The target is a bacterial NlpC/P60 domain-containing protein, possibly just one domain of it.

Target sequence: MMAAVMIALMAGCSSSPPRDRGWDGAPVFGSASRPDYDAERGEDVVRHALGYVGIPYRYGGNSAETGFDCSGLVWRVYRQATGITLPRDTYGISRTGIAIRSRELAPGDLVFFNTARRPYSHVGIYLGGDRFVHAPSSGGKVSVSRLSNRYWRHRFDGGRRIAF

Starting minibinder sequence: HHYEPVEDLPKYNTNNPDNVESMLMIFQDGVIIILRDKGLSAKEKKKKLKKETKKLLKLVPKPKENLEAMAEQDEEFAEAFYEVMQ

The predicted pose of the binder on its target:
């Protein structure tokens, strides 16, 4: 049972839980909080991720020196910021930690997308609001993209929170 | 999930950088989907890839540079794409 239901009951008036989807069926991002979020750790993850913006994409890469692919960036950032060693591949990462609904995403959480009709095939790091950082091959570099971008918004597969 | 196929590319306003990003991702997806389609012969794959590349070349800024960047920075894409296009 979600906290939104408890809030409605405690408020003493009839209300619906917050929407997870917008008018067009796309997810709503980052509009709610969860008690298990560690803001200091999340800020550290974001800081490390942003430090890699501009580093070239490289298939199979996991360092600033070699370049990054999407999962290599996430792997490196989490190891440096938290000491946690994630699986090296996107699918393995997608099964790590706890599932986070789109509206409960917080900075440092992972965001997953369905590229080329393959679920959980691309991963980035949520920055808050409308932004995430990732290493896309099409852009050639680690970069910040918008969750409101038509391509990414309609291909969002889910979020994950790493660590306890 | 909803997919936008490569044939929808002409609908994008290319003066918006977010739309250029979307078009490049849609093109990359289209290439991968064509290359993985077991129902297509090598000749059919080449024909489809040539058609989709021609659309991209007309629509994005610096289209050859974008293709070369993808090939230089993604060896799997480069190997598969250029092998079929030869």
């Amino acid at each position: 049972m979600m906290a939104a239901v408890m809030i409605a009951l405690m408020a003493g008036c009839s209300s619906s839980p917050p929407r997870d989807r917008g008018w067009d069926g796309a997810p709503v991002f980052g509009s709610a909080s969860r008690p298990d979020y560690d803001a200091e750790r999340g800020e550290d993850v974001v800081r490390h991720a942003l430090g890699y913006v501009g580093i070239p994409y490289r298939y199979g890469g996991n360092s600033a020196e070699t370049g990054f692919d999407c999962s290599g960036l996430v792997w490196r950032v989490y190891r440096q910021a938290t000491g946690i060693t994630l699986p090296r591949d996107t699918y393995g990462i997608s099964r790590t930690g706890i599932a986070i609904r789109s509206r409960e995403l917080a900075p440092g959480d992972l965001v997953f997308f369905n590229t080329a009709r393959r679920p959980y095939s691309h991963v980035g790091i949520y920055l808050g609001g409308d932004r995430f950082v990732h290493a896309p091959s099409s852009g050639g570099k680690v970069s910040v993209s918008r969750l409101s971008n038509r391509y990414w918004r309609h291909r969002f597969d889910g979020g994950r929170r790493i660590a306890f | 999930h909803h997919y936008e196929p490569v044939e929808d590319l002409p609908k994008y306003n290319t003066n918006n950088p977010d739309n250029v990003e979307s078009m490049l991702m849609i093109f990359q997806d289209g290439v991968i989907i064509i290359l993985r389609d077991k129902g297509l012969s090598a000749k059919e794959k080449k024909k489809k890839l040539k058609k989709e590349t021609k659309k991209l070349l007309k629509l994005v800024p610096k289209p050859k540079e974008n293709l070369e960047a993808m090939a230089e920075q993604d060896e799997e894409f480069a190997e598969a794409f250029y092998e079929v296009m030869q």

Every structure and outcome here is a computed prediction, and none comes from a laboratory measurement.

Would you expect the binder changes Ser22→Thr, Met25→Leu, Asp29→Glu and Ile32→Ala to destabilise the complex?

Prediction: Yes, it is likely far less stable than with the parent, the best design so far. All four sit on binder helix 2. In the parent, Ser22 hydrogen-bonds to target Asn149, Met25 rests on target Tyr151 and Trp152, and Ile32 touches target Ala116. Asp29 hydrogen-bonds to the target's Tyr151 and Ala116 backbone and forms a salt bridge with its Arg155. The variant has no reliable pose, so no single change can be blamed.

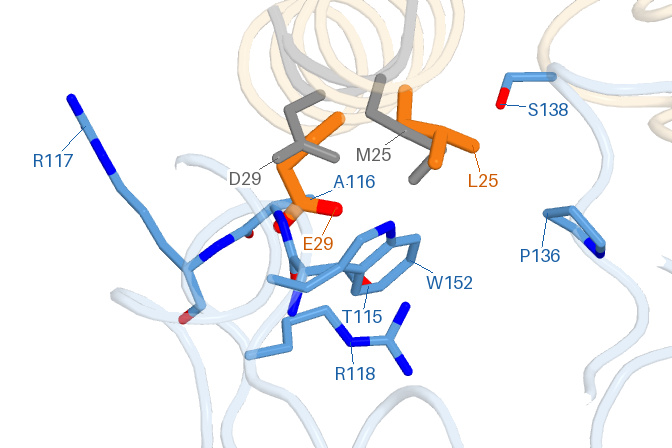
Asp29→Glu and Met25→Leu overlaid on the parent's pose near Ala116 and Trp152, with old side chains gray, new ones orange and target residues blue. Here and below, any dashes link polar atoms that lie close in one sampled model; some don't hold up in repeat predictions, and the text doesn't count them.

Are Ser22→Ala and Ile34→Thr harmful or helpful to the complex?

Prediction: Very harmful. Alanine lacks the hydroxyl that bonds to target Asn149. Ile34, also on helix 2, has no lasting target contact, though threonine might support the binder's fold less well. With no dependable pose, either change could be responsible.

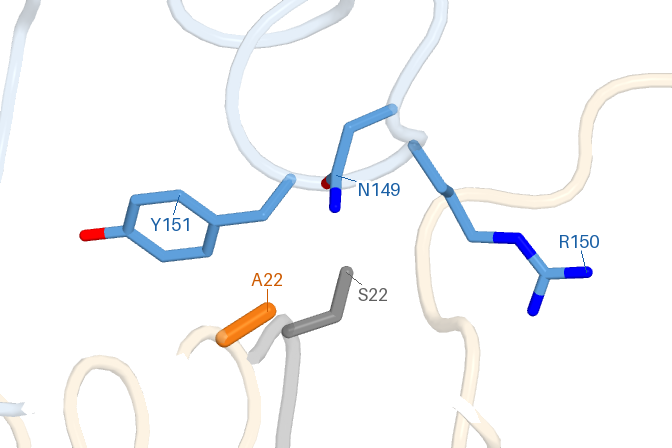
Ser22→Ala overlaid on the parent's pose beside target Asn149, Arg150 and Tyr151.

Do His1→Ser, Gln28→Ile, Asp29→Leu and Glu76→Ile strengthen the binder's hold on the target?

Prediction: No, binding becomes much weaker, and the binder cannot be placed with confidence. His1 and Glu76 have no regular target partners. Gln28, however, hydrogen-bonds to target Ser137 and the Ser138 backbone. Hydrocarbon side chains can reproduce neither those bonds nor the polar network of Asp29, which may explain the loss.

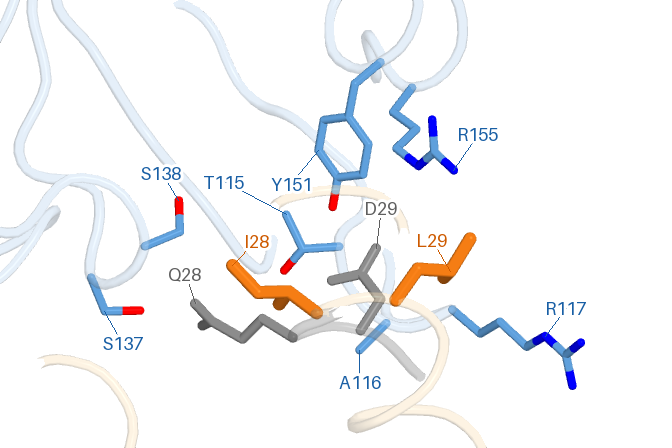
Asp29→Leu and Gln28→Ile overlaid on the parent's pose near target Ser137, Ser138, Tyr151 and Arg155.

True or false: the variant with Tyr3→Phe and Asp29→Glu binds about as well as the parent?

Prediction: False; it binds far worse and finds no convincing pose. Tyr3, in the binder's opening loop, only grazes target Arg155, making Asp29→Glu the likelier cause. Glutamate keeps the charge, but its extra carbon may push the carboxylate past the spot where it meets three target partners at once.

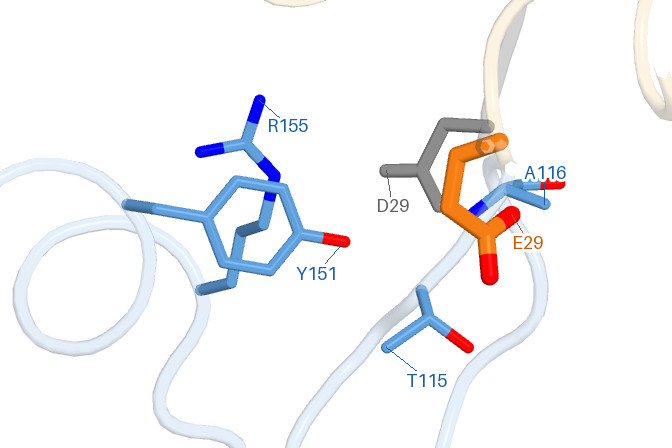
Asp29→Glu overlaid on the parent's pose among target Thr115, Ala116, Tyr151 and Arg155.

Would you expect Glu4→Asp, Glu21→Asp, Asp29→Glu and Arg36→Tyr to destabilise the complex?

Prediction: Yes, severely, leaving no trustworthy pose. Glu4 only skims target Arg155, and Arg36 lies against the like-charged target Arg118. Glu21, on helix 2, hydrogen-bonds to target Ser145 and Trp152, which the shorter aspartate may not reach. With Asp29 also lengthened, the result suggests that keeping the charges of these acids is not enough.

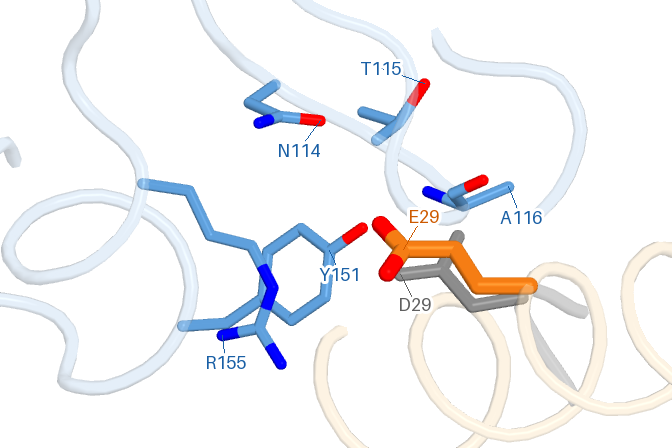
Asp29→Glu overlaid on the parent's pose near target Ala116, Tyr151 and Arg155.

Do Glu21→Leu and Met70→Phe harm or help the complex?

Prediction: They harm it greatly, and the binder's placement becomes uncertain. Leucine cannot accept hydrogen bonds from target Ser145 and Trp152, a plausible cause. Met70, on helix 4, just brushes target Ser137, and a rigid ring there could add to the trouble.

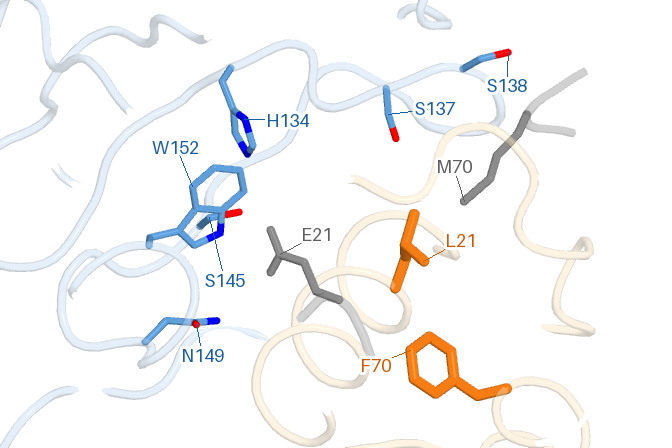
Glu21→Leu and Met70→Phe with target Ser137, Ser145 and Trp152.

Do Glu21→Arg and Arg36→Glu tighten the binder's grip?

Prediction: No, the grip is much weaker, with no reliable pose. Glutamate at 36 could in principle turn repulsion from target Arg118 into attraction. But arginine at 21 puts a long hydrogen-bond donor where an acceptor meets target Ser145 and Trp152, which may outweigh any such benefit.

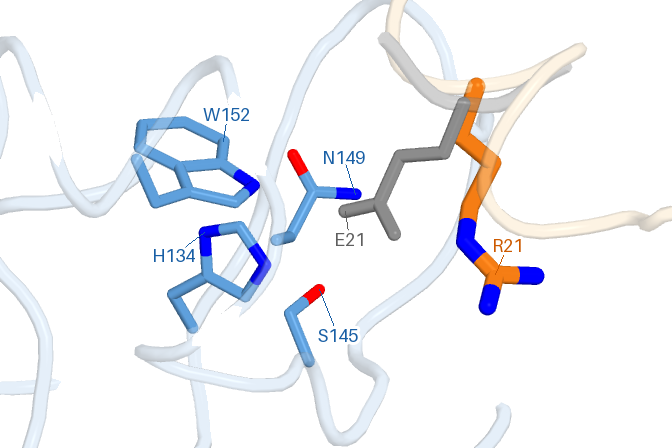
Glu21→Arg overlaid on the parent's pose near target His134, Ser145 and Trp152.

True or false: the Leu24→Phe, Glu76→Gln variant and the parent bind about equally?

Prediction: False; the variant binds far worse and has no settled pose. The parent's contacts do not explain this. Leu24, on helix 2, hardly reaches target Ser138, and Glu76, on helix 5, has no consistent partner. Crowding by the larger ring is only a guess.

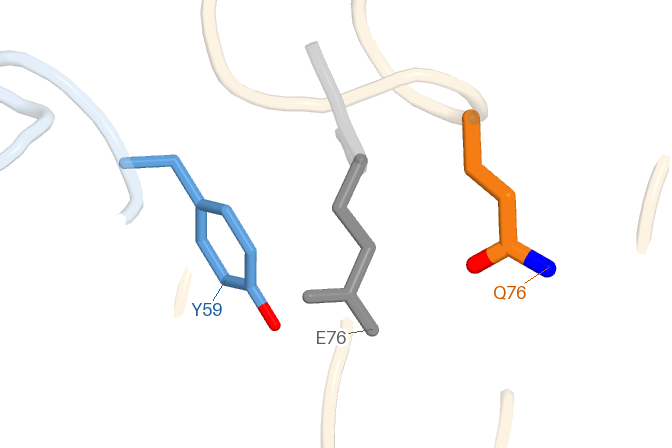
Glu76→Gln overlaid on the parent's pose beside target Tyr59.

Would you expect Lys11→Gly, Asn19→Asp, Ser22→Ala and Glu52→Leu to destabilise the complex?

Prediction: No, the complex is likely stabilised, and this variant becomes the parent. The binder shifts and engages target Arg150 more fully. Asp19, on helix 2, forms a salt bridge with it where asparagine had no steady contact, the Pro10 backbone gains a hydrogen bond to it, and Gly11 touches it lightly. Leu52, on helix 3, makes no lasting target contact.

The new charge pair is a likely contributor, helped perhaps by removing the nearby positive Lys11, though no change is isolated. Ala22 gives up the bond to target Asn149, so that bond is dispensable here, despite the second step's result.

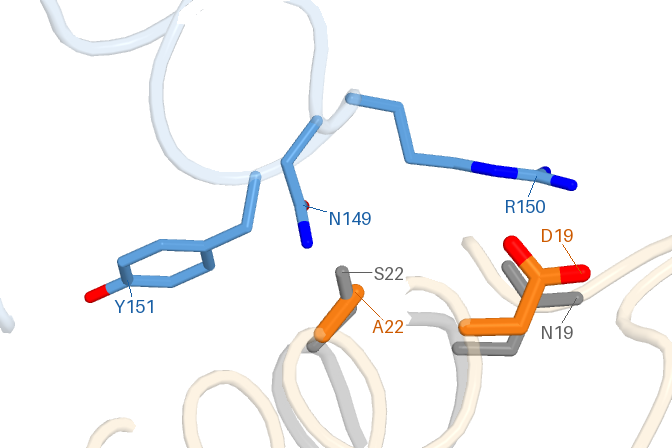
Ser22→Ala and Asn19→Asp with target Asn149, Arg150 and Tyr151.

Are Glu21→Met and Ala22→Gln harmful or helpful?

Prediction: Strongly harmful. Gln22 hydrogen-bonds to target Asn149 and lies against target Tyr151, but Met21 trades its hydrogen bonds for contact with target Pro136 and Gly140. The pose moves, and binder Asp18 loses both its salt bridge to target Arg146 and its backbone hydrogen bond with target Asn149. The new contacts apparently cannot replace these polar anchors.

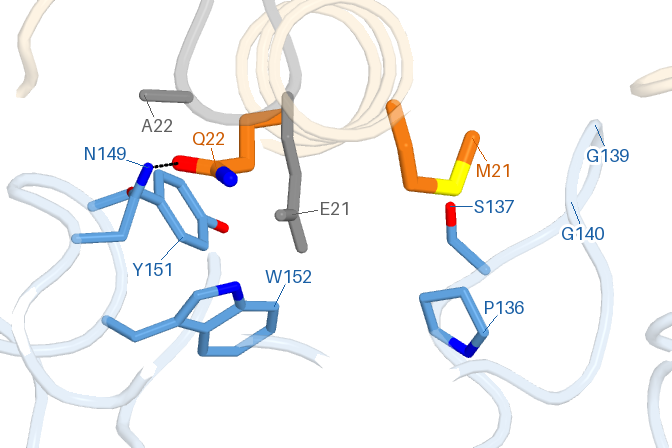
Glu21→Met and Ala22→Gln with target Pro136, Gly140, Asn149 and Tyr151.

Do His1→Arg, Glu21→Met, Asp74→Met and Glu76→Asp strengthen binding?

Prediction: No, it weakens sharply. Met21 again leans on target Pro136 in place of bonding to Ser145 and Trp152. Position 74, in a binder loop, moves from target Tyr59 to Ser138, while positions 1 and 76 make no steady contact. In the shifted pose binder Asp19 gains a hydrogen bond to target Asn149, but Asp18 loses its own. Every replacement of Glu21 has accompanied a large predicted loss, suggesting that it helps set the helix in place.

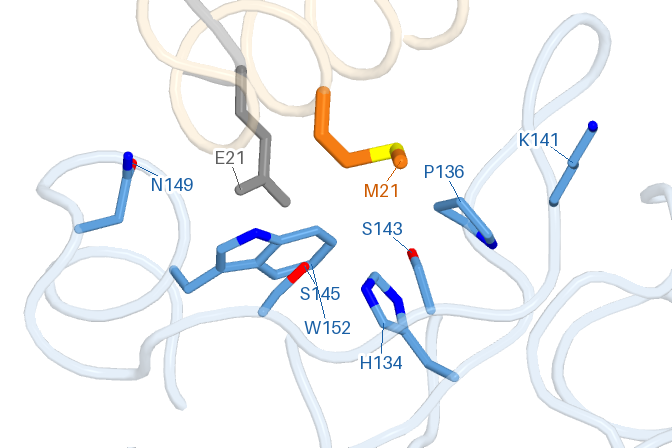
Glu21→Met near target Pro136, Ser145 and Trp152.

True or false: with Met25→Tyr and Asp29→Leu, the binder holds on about as well as the parent?

Prediction: False; it binds far worse, and no clear pose emerges. Flexible methionine can mould itself to target Tyr151 and Trp152 in a way that a tyrosine ring may not. Leucine at 29 again removes the carboxylate, so either change could suffice.

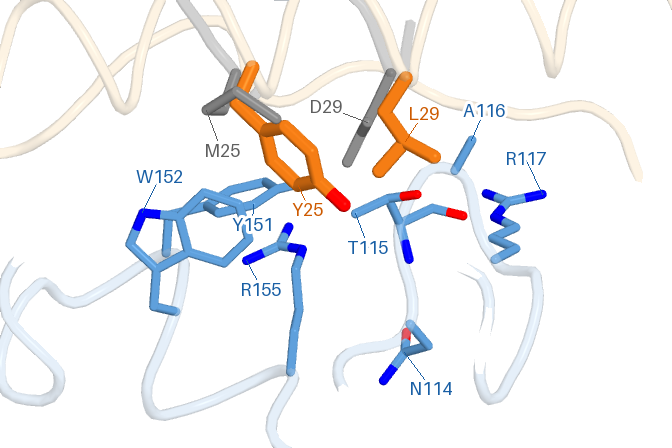
Met25→Tyr and Asp29→Leu overlaid on the parent's pose near target Tyr151, Trp152 and Arg155.

Would you expect Asp29→Val and Arg36→Ala to make the complex less stable?

Prediction: Yes, far less, with no dependable pose. Alanine removes a positive charge beside target Arg118, but also the packing against it. Valine is close to aspartate in size yet cannot bond to target Ala116, Tyr151 or Arg155. Together with the glutamate and leucine variants, this suggests that position 29 needs both a carboxylate and a short reach.

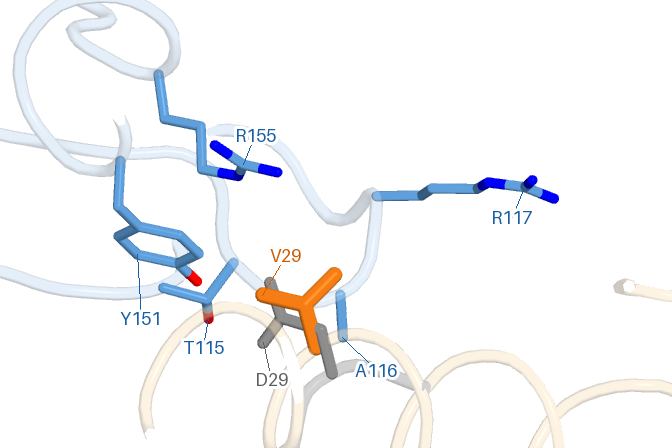
Asp29→Val overlaid on the parent's pose among target Ala116, Tyr151 and Arg155.

Do Pro10→Asp and Ile32→Thr harm or help the complex?

Prediction: They help, and both pass into the new parent. Threonine, branched like isoleucine but smaller and more polar, still rests on target Ala116. Loop residue 10 loses its backbone hydrogen bond to target Arg150 and gains no steady partner. The contacts do not account for the gain, though added negative charge may suit this arginine-rich surface.

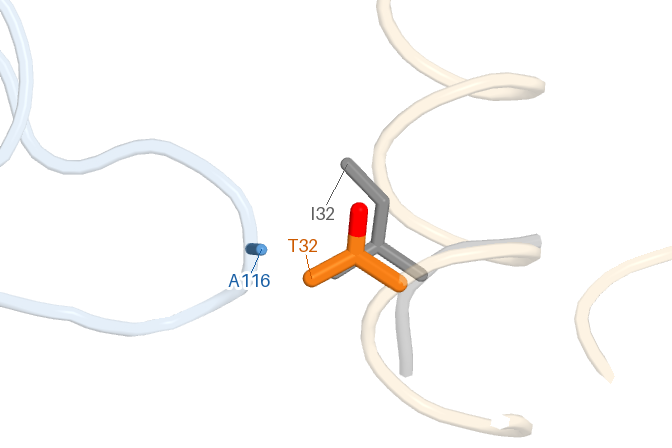
Ile32→Thr beside target Ala116.

Do Pro63→Leu and Glu75→Pro strengthen the binder's hold?

Prediction: Yes, binding is stronger, and this variant becomes the parent. Neither position has a lasting target contact before or after, so any effect is presumably indirect. Leucine may favor helix 4, and proline may suit the start of helix 5, perhaps steadying the binder's shape.

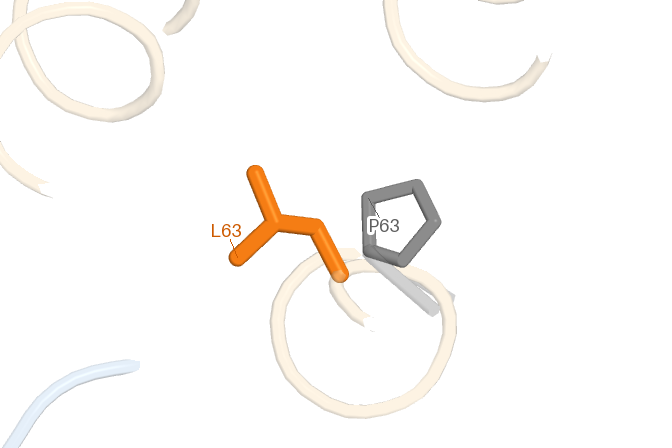
Pro63→Leu, with no target residue close enough to be drawn.

True or false: the variant with Tyr3→Phe, Gly11→Ala, Gln28→Leu and Asn66→Asp binds about as well as the parent?

Prediction: True, about equally, so the parent stays. The ring at position 3 moves from target Arg117 to Arg155. Three binder positions give up hydrogen bonds and keep only glancing contact: 11 with target Arg150, 28 with target Ser137 and Ser138, and 66 with target Gly139. These bonds seem expendable in this parent. The tolerance of Phe3 and Leu28 also points toward Asp29 as the cause in the third and fourth steps.

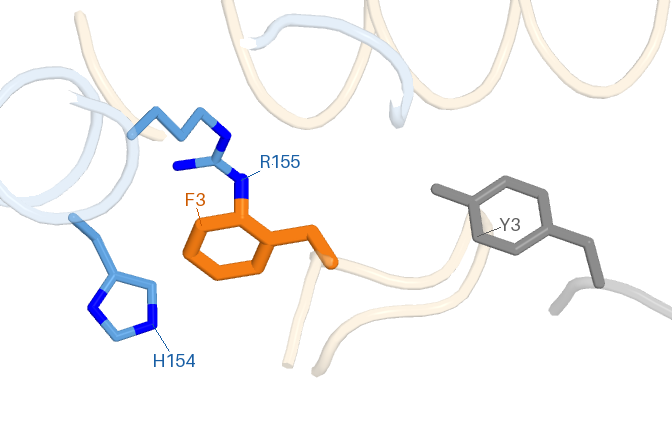
Tyr3→Phe near target His154 and Arg155, with the parent laid onto the new pose.

Would you expect Asp19→Glu and Ile33→Val to destabilise the complex?

Prediction: No, stability likely stays about the same, and neither change is kept. Glu19 preserves the salt bridge with target Arg150, so this site appears to accept either acid. The smaller Val33 loses target Arg117 and only grazes Ala116, while binder Gln73 picks up contact with target Ser138.

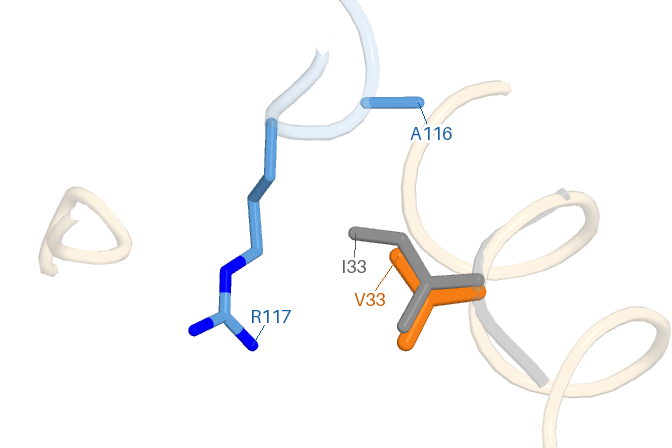
Ile33→Val beside target Ala116 and Arg117.

Are Tyr3→Asp, Tyr12→Phe, Asp19→Arg and Ala22→Leu harmful or helpful?

Prediction: Very harmful. Arg19 replaces the salt bridge with a like charge beside target Arg150. The pose shifts, and that arginine also loses its packing with binder position 12 and its bond to the Gly11 backbone. Asp3 leaves target Arg117, although Leu22 gains packing on target Tyr151. The charge reversal is the likeliest cause, but it is not tested alone.

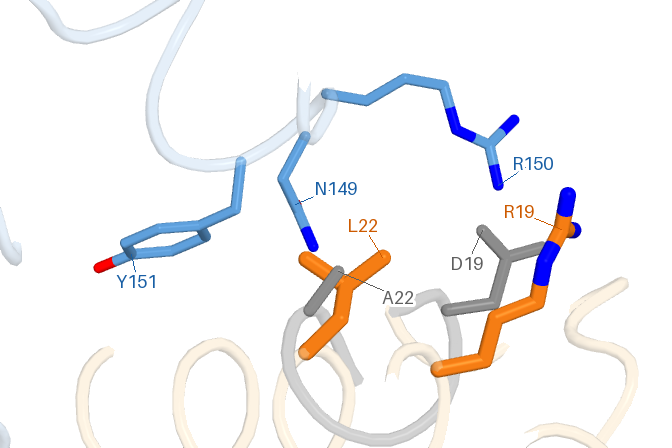
Ala22→Leu and Asp19→Arg with target Asn149, Arg150 and Tyr151.

The best design overall comes from the fifteenth step and carries Pro10→Asp, Lys11→Gly, Asn19→Asp, Ser22→Ala, Ile32→Thr, Glu52→Leu, Pro63→Leu and Glu75→Pro. It is predicted to bind far better than the starting design, with a confidently modelled interface.

Final sequence: HHYEPVEDLDGYNTNNPDDVEAMLMIFQDGVTIILRDKGLSAKEKKKKLKKLTKKLLKLVPKLKENLEAMAEQDPEFAEAFYEVMQ

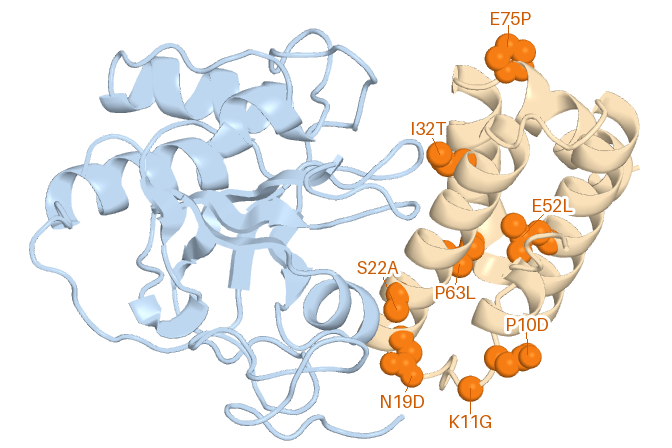
The whole final complex, with the target pale blue, the binder pale orange and side chains that differ from the start as orange spheres.

What does this target want from a binder?

The predictions favor an interface carried by helix 2, with acids in particular places. Binder Asp29 meets the target's Ala116 backbone, Tyr151 and Arg155, and binder Glu21 meets its Ser145 and Trp152. Both seem to need their exact length as well as their charge, although neither was changed alone. Binder Asp18 pairs with target Arg146, and either acid at binder position 19 pairs with target Arg150.

Between the acids, the favored designs keep hydrophobic Met25 and Ile26 against the target's Tyr151, with Met25 also on its Trp152. They have a small residue at 22, Tyr12 against target Arg150, and modest branched side chains at 32 and 33 near target Ala116. The hydrogen bonds from binder positions 11, 28 and 66 appear more negotiable.

The predictions argue against replacing Glu21 or Asp29, putting a positive charge at 19, or trading the polar anchors for extra hydrophobic contact. Larger side chains at 22, 24 and 25 also call for caution, though each was tried only alongside other changes.